# Reading a minibinder interface, mutation by mutation

The target is an anti-sigma factor antagonist from Actinophytocola.

Target sequence: MADALRRRPLLDVGVRPVGDGVALVTVSGEVDIATVPSLRAVLLPQAADHAVRLLVCDLSRVTFFGCSGVTALLDANAALTARGARLRLVAQTHAVLRPLAVTGMLSVLPVSSDVRGTLF

Starting minibinder: PSKSERKEILIKIFIEQFKEYSEEVKKKEKEIENAGEEAKKEFKELVKSYFRELLDALLLIIAL

Computed backbone of the complex, before any changes:
Amino acid sequence: MADALRRRPLLDVGVRPVGDGVALVTVSGEVDIATVPSLRAVLLPQAADHAVRLLVCDLSRVTFFGCSGVTALLDANAALTARGARLRLVAQTHAVLRPLAVTGMLSVLPVSSDVRGTLF
Amino acid sequence: PSKSERKEILIKIFIEQFKEYSEEVKKKEKEIENAGEEAKKEFKELVKSYFRELLDALLLIIAL
Repeated sequence: MADALRRRPLLDVGVRPVGDGVALVTVSGEVDIATVPSLRAVLLPQAADHAVRLLVCDLSRVTFFGCSGVTALLDANAALTARGARLRLVAQTHAVLRPLAVTGMLSVLPVSSDVRGTLF
Repeated sequence: PSKSERKEILIKIFIEQFKEYSEEVKKKEKEIENAGEEAKKEFKELVKSYFRELLDALLLIIAL
């Protein structure tokens, strides 16, 4: 019991190439000040990778998304757009859309409700 | 942006979050005034969620 409570099933981040300069980052769990370094460790190298012309960040399985996550996405977006690449987000849940809406980031970060819509 | 500029942006974001969430809590509390236990439980979970989001923003500001 105590070990399970101290061991936080916090954040899982995966990445795979999809082809034609598209990379897919998949995120599940909770993005907050404690876990965001793990997200940044995957997301930012992809944003800086010159082979990546489109980075798709799938947040469909994220259950908490704090301001720390918003800043990570903005940093990735800045790096990508600086070299003519793009960031696209996939999100449908209130847990992610609410922080993005409140911070005014929906007008800056295009969001789709379906991964397939972002890849093609 | 500089650390100072990032901190100012985060403070502005925190203020907007607090304002929006405060108004939503007021609205929801009124809506569930005469509701059953399930609605009141959902309201408590909403308030906890908002508090956690506000705390994350504050901790990020402090970390800069």

All structures and effects here are predictions, drawn from comparing computed interfaces rather than from measurements.

## Trial 1

Problem: What does R52Y do in the binder's second helix?

Solution: The modelled interaction gets much weaker. Binder Arg52 forms salt bridges with the target's Glu30 and Asp32 and rests against its Phe64. With tyrosine, the binder can no longer be placed reliably, probably because a neutral ring cannot pair with those acidic loop residues. Arg52 stays.

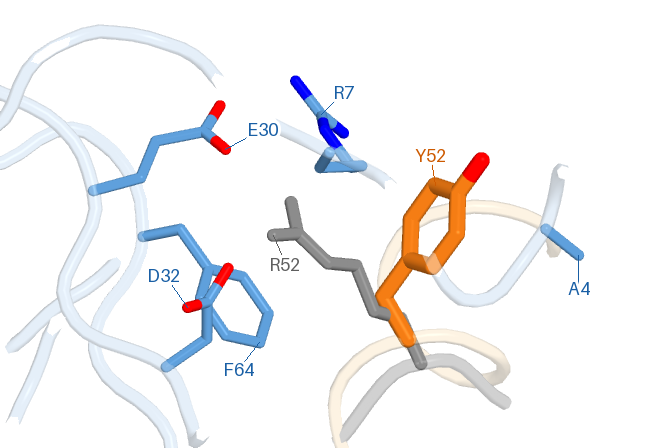
R52Y near target Glu30, Asp32 and Phe64, with the old side chain gray, the new one orange and the target's residues blue. In every panel, a dashed line is a polar contact in that particular model; the text goes by what most predictions agree on, which may be fewer bonds.

## Trial 2

Problem: How does I13M, in the first helix, fare?

Solution: It strengthens the modelled interaction. Binder Ile13 touches only the target's Thr103, while methionine also reaches Cys67 and Val70. A longer, flexible nonpolar chain seems to fit this largely hydrophobic patch better, even though binder Leu60 loses touch with target Ile33. I13M enters the working design.

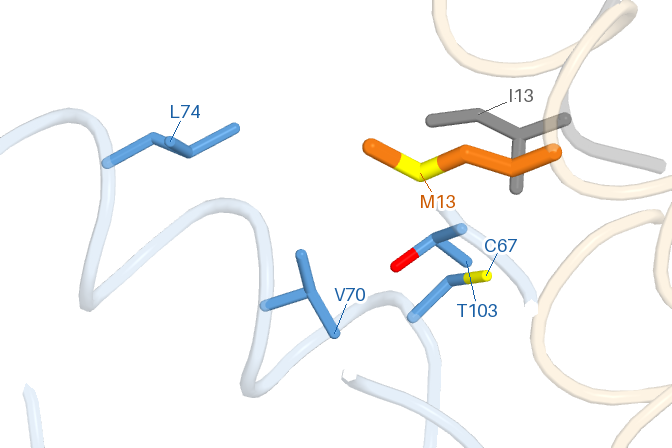
I13M beside target Cys67, Val70, Leu74 and Thr103.

## Trial 3

Problem: What happens with R6M and M13K together in the first helix?

Solution: The modelled interaction weakens sharply, and no dependable complex emerges. Binder Arg6 can no longer form its salt bridge to target Asp75, and lysine brings a charge to the patch where Met13 sat. Either could be responsible, and neither is kept.

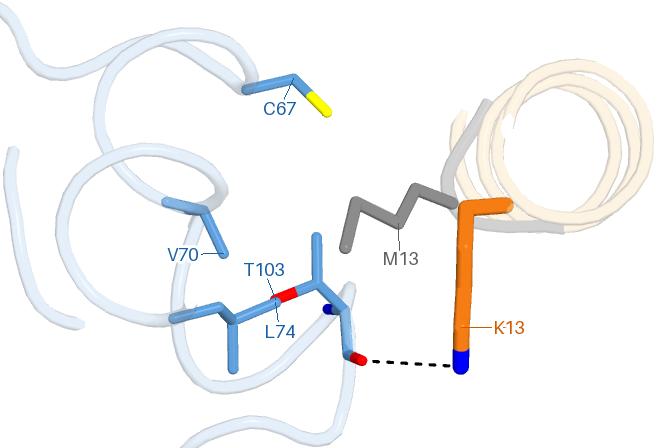
M13K among target Cys67, Val70, Leu74 and Thr103.

## Trial 4

Problem: What is the effect of R52K, which keeps the positive charge?

Solution: The result is a weaker modelled interaction. Binder Lys52 holds on to target Glu30 and Phe64 but loses the salt bridge to Asp32, while binder Leu60 regains target Ile33. Arginine's broad charged tip probably spans the two acids better than lysine's single amino group, so Arg52 remains.

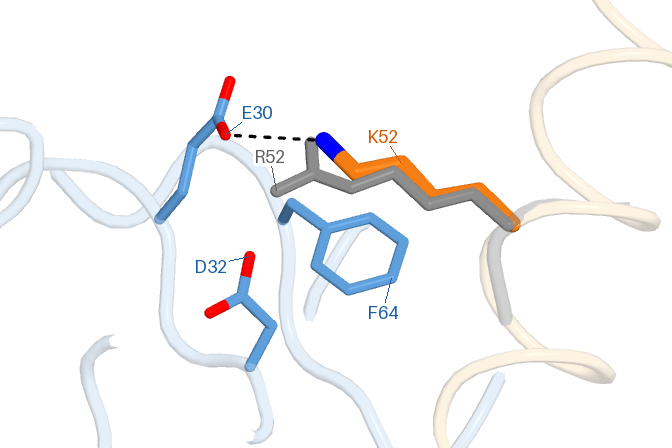
R52K facing target Glu30, Asp32 and Phe64.

## Trial 5

Problem: What comes of E24D, which shortens an acidic side chain in the first helix?

Solution: The modelled interaction gets stronger, and E24D joins the working design. Neither Glu24 nor Asp24 of the binder makes lasting contact with the target. Binder Leu60 recovers target Ile33, but it also did so in the weaker R52K variant, so the contacts leave this gain largely unexplained.

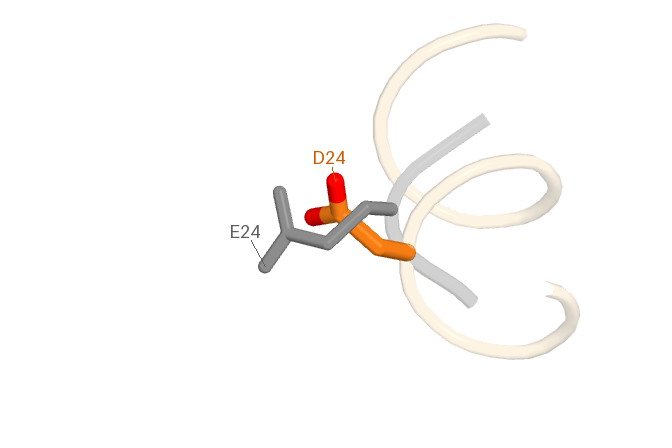
E24D, with no target residue near enough to be drawn.

## Trial 6

Problem: How does the charge reversal E53K play out in the second helix?

Solution: The modelled interaction becomes far weaker. Binder Glu53 lies against the target's Phe64 and forms a salt bridge with its Arg98. Lysine likely turns that attraction into repulsion, and the binder's placement becomes uncertain. The working design keeps Glu53.

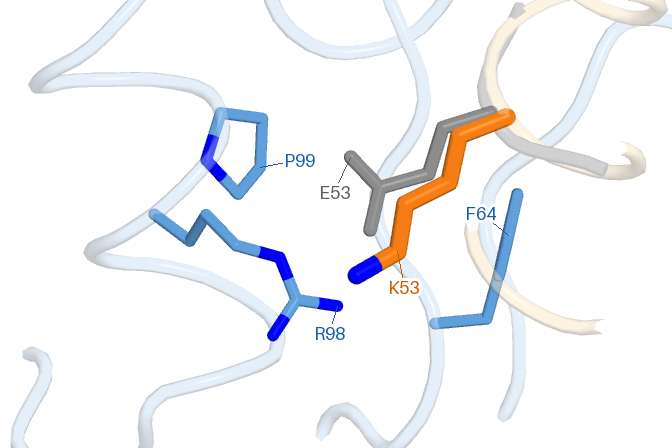
E53K laid onto the earlier design's pose, near target Phe64, Arg98 and Pro99.

## Trial 7

Problem: What do Y21P and R52I, one in each helix, do together?

Solution: They greatly weaken the modelled interaction, leaving no trustworthy pose. Binder Tyr21 normally leans on target Arg98 and Val102, and proline both removes its ring and tends to disrupt helices. Isoleucine cannot replace the salt bridges of binder Arg52. The blame cannot be divided, and both are discarded.

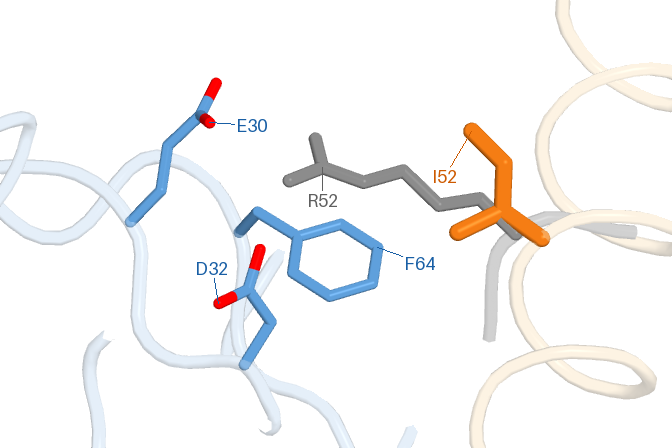
R52I laid onto the earlier design's pose, near target Glu30, Asp32 and Phe64.

## Trial 8

Problem: What follows from E16I in the first helix?

Solution: The modelled interaction is essentially unchanged. Binder Glu16 only grazes target Val102, whereas isoleucine settles against it. The nonpolar pairing makes chemical sense, but an extra contact does not guarantee a gain. Glu16 stays.

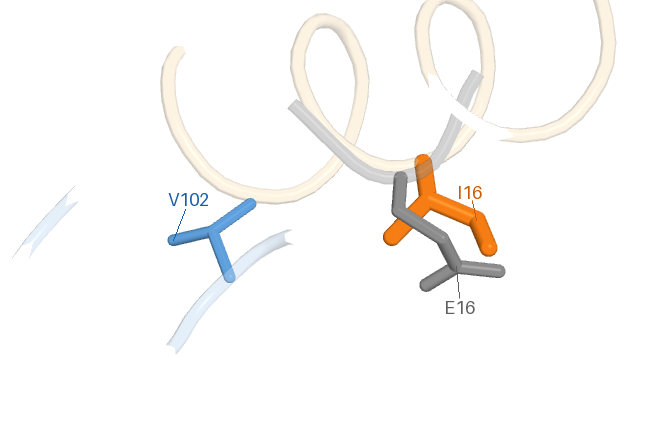
E16I next to target Val102.

## Trial 9

Problem: How do L10Y and E20W, both in the first helix, fare as a pair?

Solution: Together they make the modelled interaction stronger. Binder Leu10 hardly reaches target Thr71, but tyrosine rests against it. Binder Glu20 already meets target Val102, and tryptophan offers that nonpolar residue a broad ring instead of an acidic chain. Better surface coverage may explain the gain, though neither mutation is tried alone. Both enter the working design.

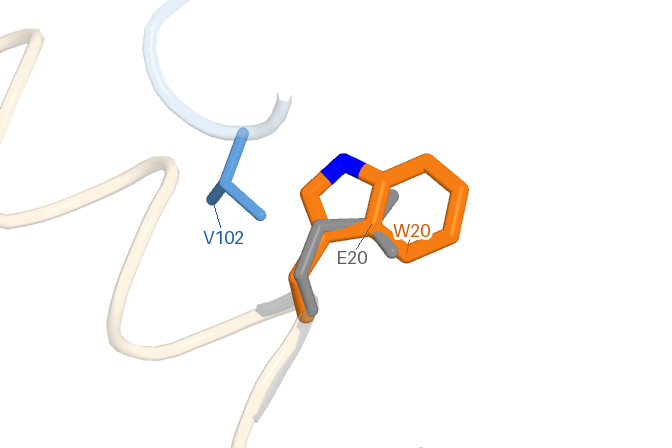
E20W beside target Val102.

## Trial 10

Problem: What does D56R do in the second helix?

Solution: The modelled interaction is much weaker, with no reliable placement for the binder. Its Asp56 nestles by target Asp32 and Gly66, hydrogen bonding to the backbone of Ile33, Cys67 and Ser68 and to the Ser68 side chain. Arginine might seem a better neighbor for Asp32, but it is bulky and cannot accept hydrogen bonds as aspartate does. That network apparently outweighs the nearby like charge, and Asp56 stays.

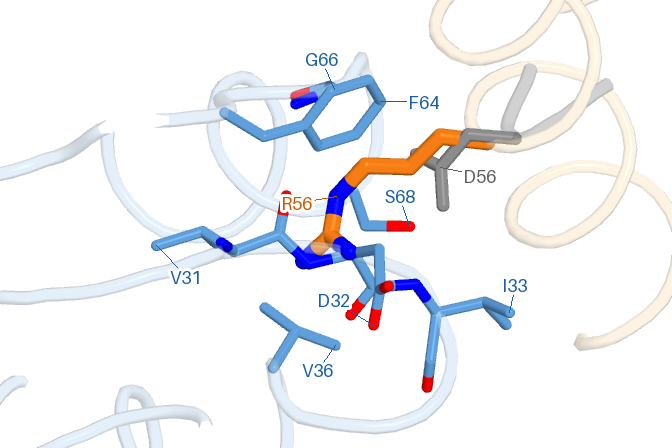
D56R laid onto the earlier design's pose, near target Asp32, Ile33, Gly66 and Ser68.

## Trial 11

Problem: What is the effect of A63M, near the binder's C-terminus?

Solution: The modelled interaction holds about level. Binder Ala63 only brushes target Ile33, while methionine makes fuller contact. Elsewhere, binder Gln17 picks up target Cys67, and binder Ser49 loses its hydrogen bond to target Arg98. These shifts may cancel out, and A63M is not adopted.

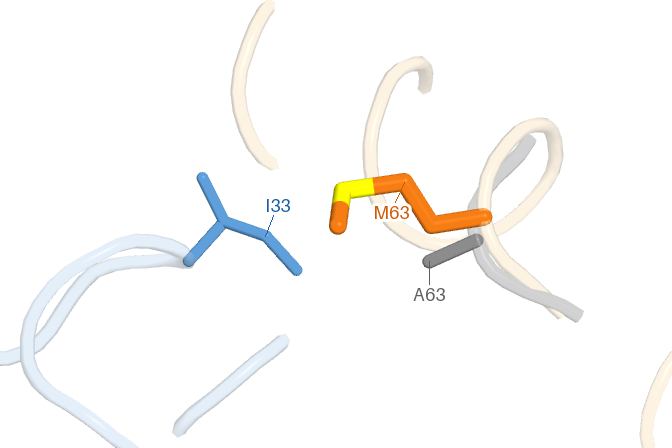
A63M next to target Ile33.

## Trial 12

Problem: And what about A63V at the same position?

Solution: There is little change in the modelled interaction. Like alanine, binder Val63 just skims target Ile33. Since methionine's longer reach brings no gain either, this position seems tolerant of nonpolar size. Ala63 remains.

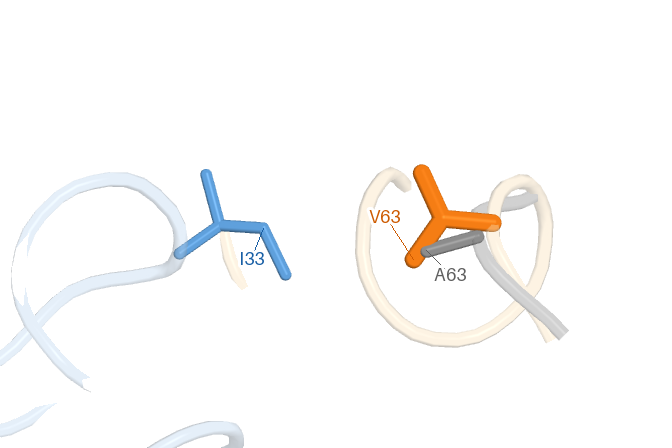
A63V next to target Ile33.

## Trial 13

Problem: How does L46F, in the second helix, turn out?

Solution: It makes the modelled interaction far weaker. Binder Leu46 lightly touches target Arg98, whereas phenylalanine keeps no consistent target contact, and binder Trp20 now meets Arg98. These small shifts do not explain so large a loss, though the ring might disturb the binder's own packing. Leu46 stays.

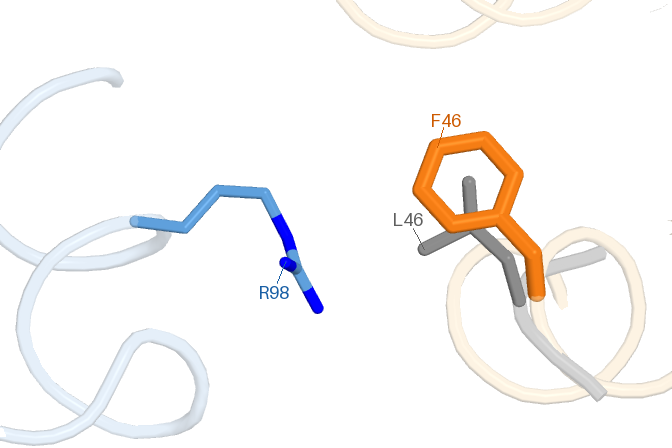
L46F near target Arg98.

## Trial 14

Problem: What happens with E16K in the first helix and S49M in the second?

Solution: The modelled interaction stays roughly where it was. Binder residue 16 trades its faint contact with target Val102 for a closer one with Thr103. Binder residue 49 gives up its hydrogen bond to target Arg98 and lies against Phe64. Neither mutation is carried forward.

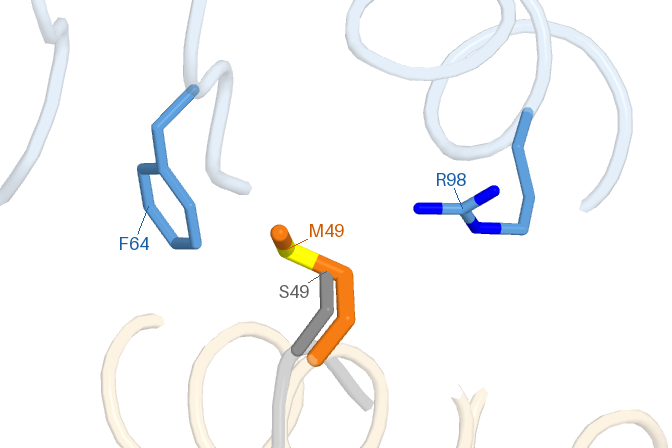
S49M, from the paired variant, near target Phe64 and Arg98.

## Trial 15

Problem: What does S49M do alone?

Solution: No real difference appears in the modelled interaction. Binder Met49 makes only glancing contact with target Phe64 and Arg98, so the serine's hydrogen bond looks dispensable. Comparison with the previous trial also suggests that E16K contributes little. The working design keeps Ser49.

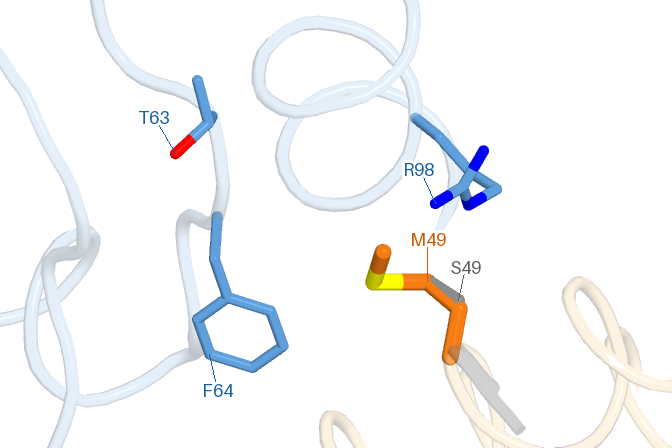
S49M near target Thr63, Phe64 and Arg98.

## Trial 16

Problem: What comes of Y21E in the first helix with L60W in the second?

Solution: The modelled interaction gets much weaker, and the complex cannot be predicted with confidence. Glutamate removes the binder ring that lay against target Arg98 and Val102. Binder Leu60 fits among target Ile33, Cys67, Ser68 and Thr71, where tryptophan may be too large. Either could cause the loss, and both are dropped.

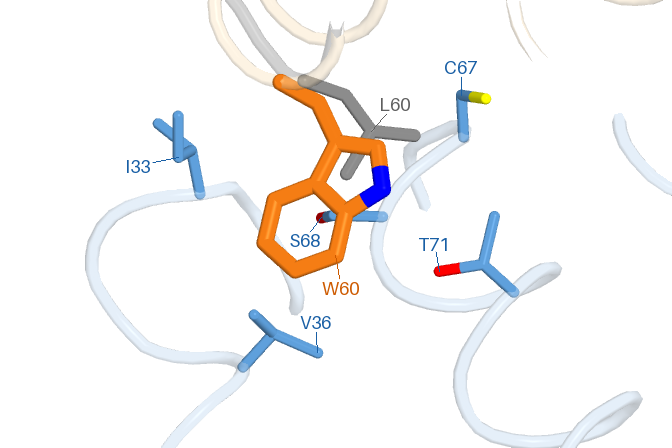
L60W among target Ile33, Val36, Cys67, Ser68 and Thr71.

## What this target wants from a binder

The best design carries L10Y, I13M, E20W and E24D. Its interface is confidently predicted, and its modelled interaction is much stronger than the starting design's.

Final minibinder: PSKSERKEIYIKMFIEQFKWYSEDVKKKEKEIENAGEEAKKEFKELVKSYFRELLDALLLIIAL

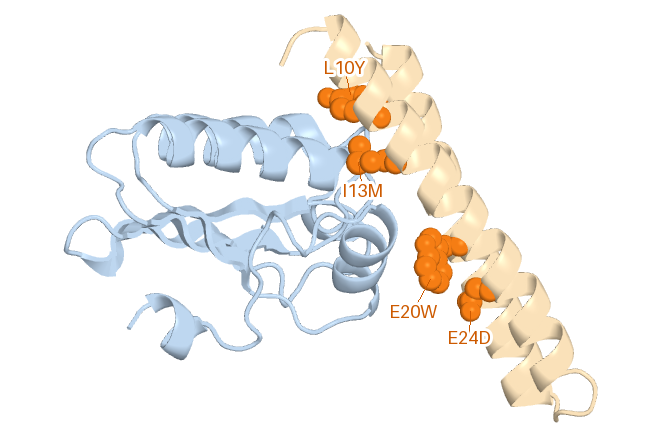
The whole final complex, with the target pale blue, the binder pale orange and the side chains that differ from the start as orange spheres.

On the binder's second helix, the predictions favor precise polar pairings: Arg52 for target Glu30 and Asp32, Glu53 for target Arg98, and a compact Asp56 for the target backbone at Ile33, Cys67 and Ser68.

On the first helix, they favor flexible, nonpolar Met13 against target Cys67, Val70 and Thr103, along with aromatic Tyr10 and Trp20, supported only as a pair, against target Thr71 and Val102. Binder Asp24 is favored for unclear reasons. Binder Arg6, Tyr21 and Leu60 are prudent to keep, although they are changed only alongside other mutations.

Binder positions 16, 49 and 63 tolerate the substitutions tried without a predicted gain. The predictions argue against replacing the binder's Arg52, even with lysine, putting a positive side chain at 53 or 56, or placing phenylalanine at 46.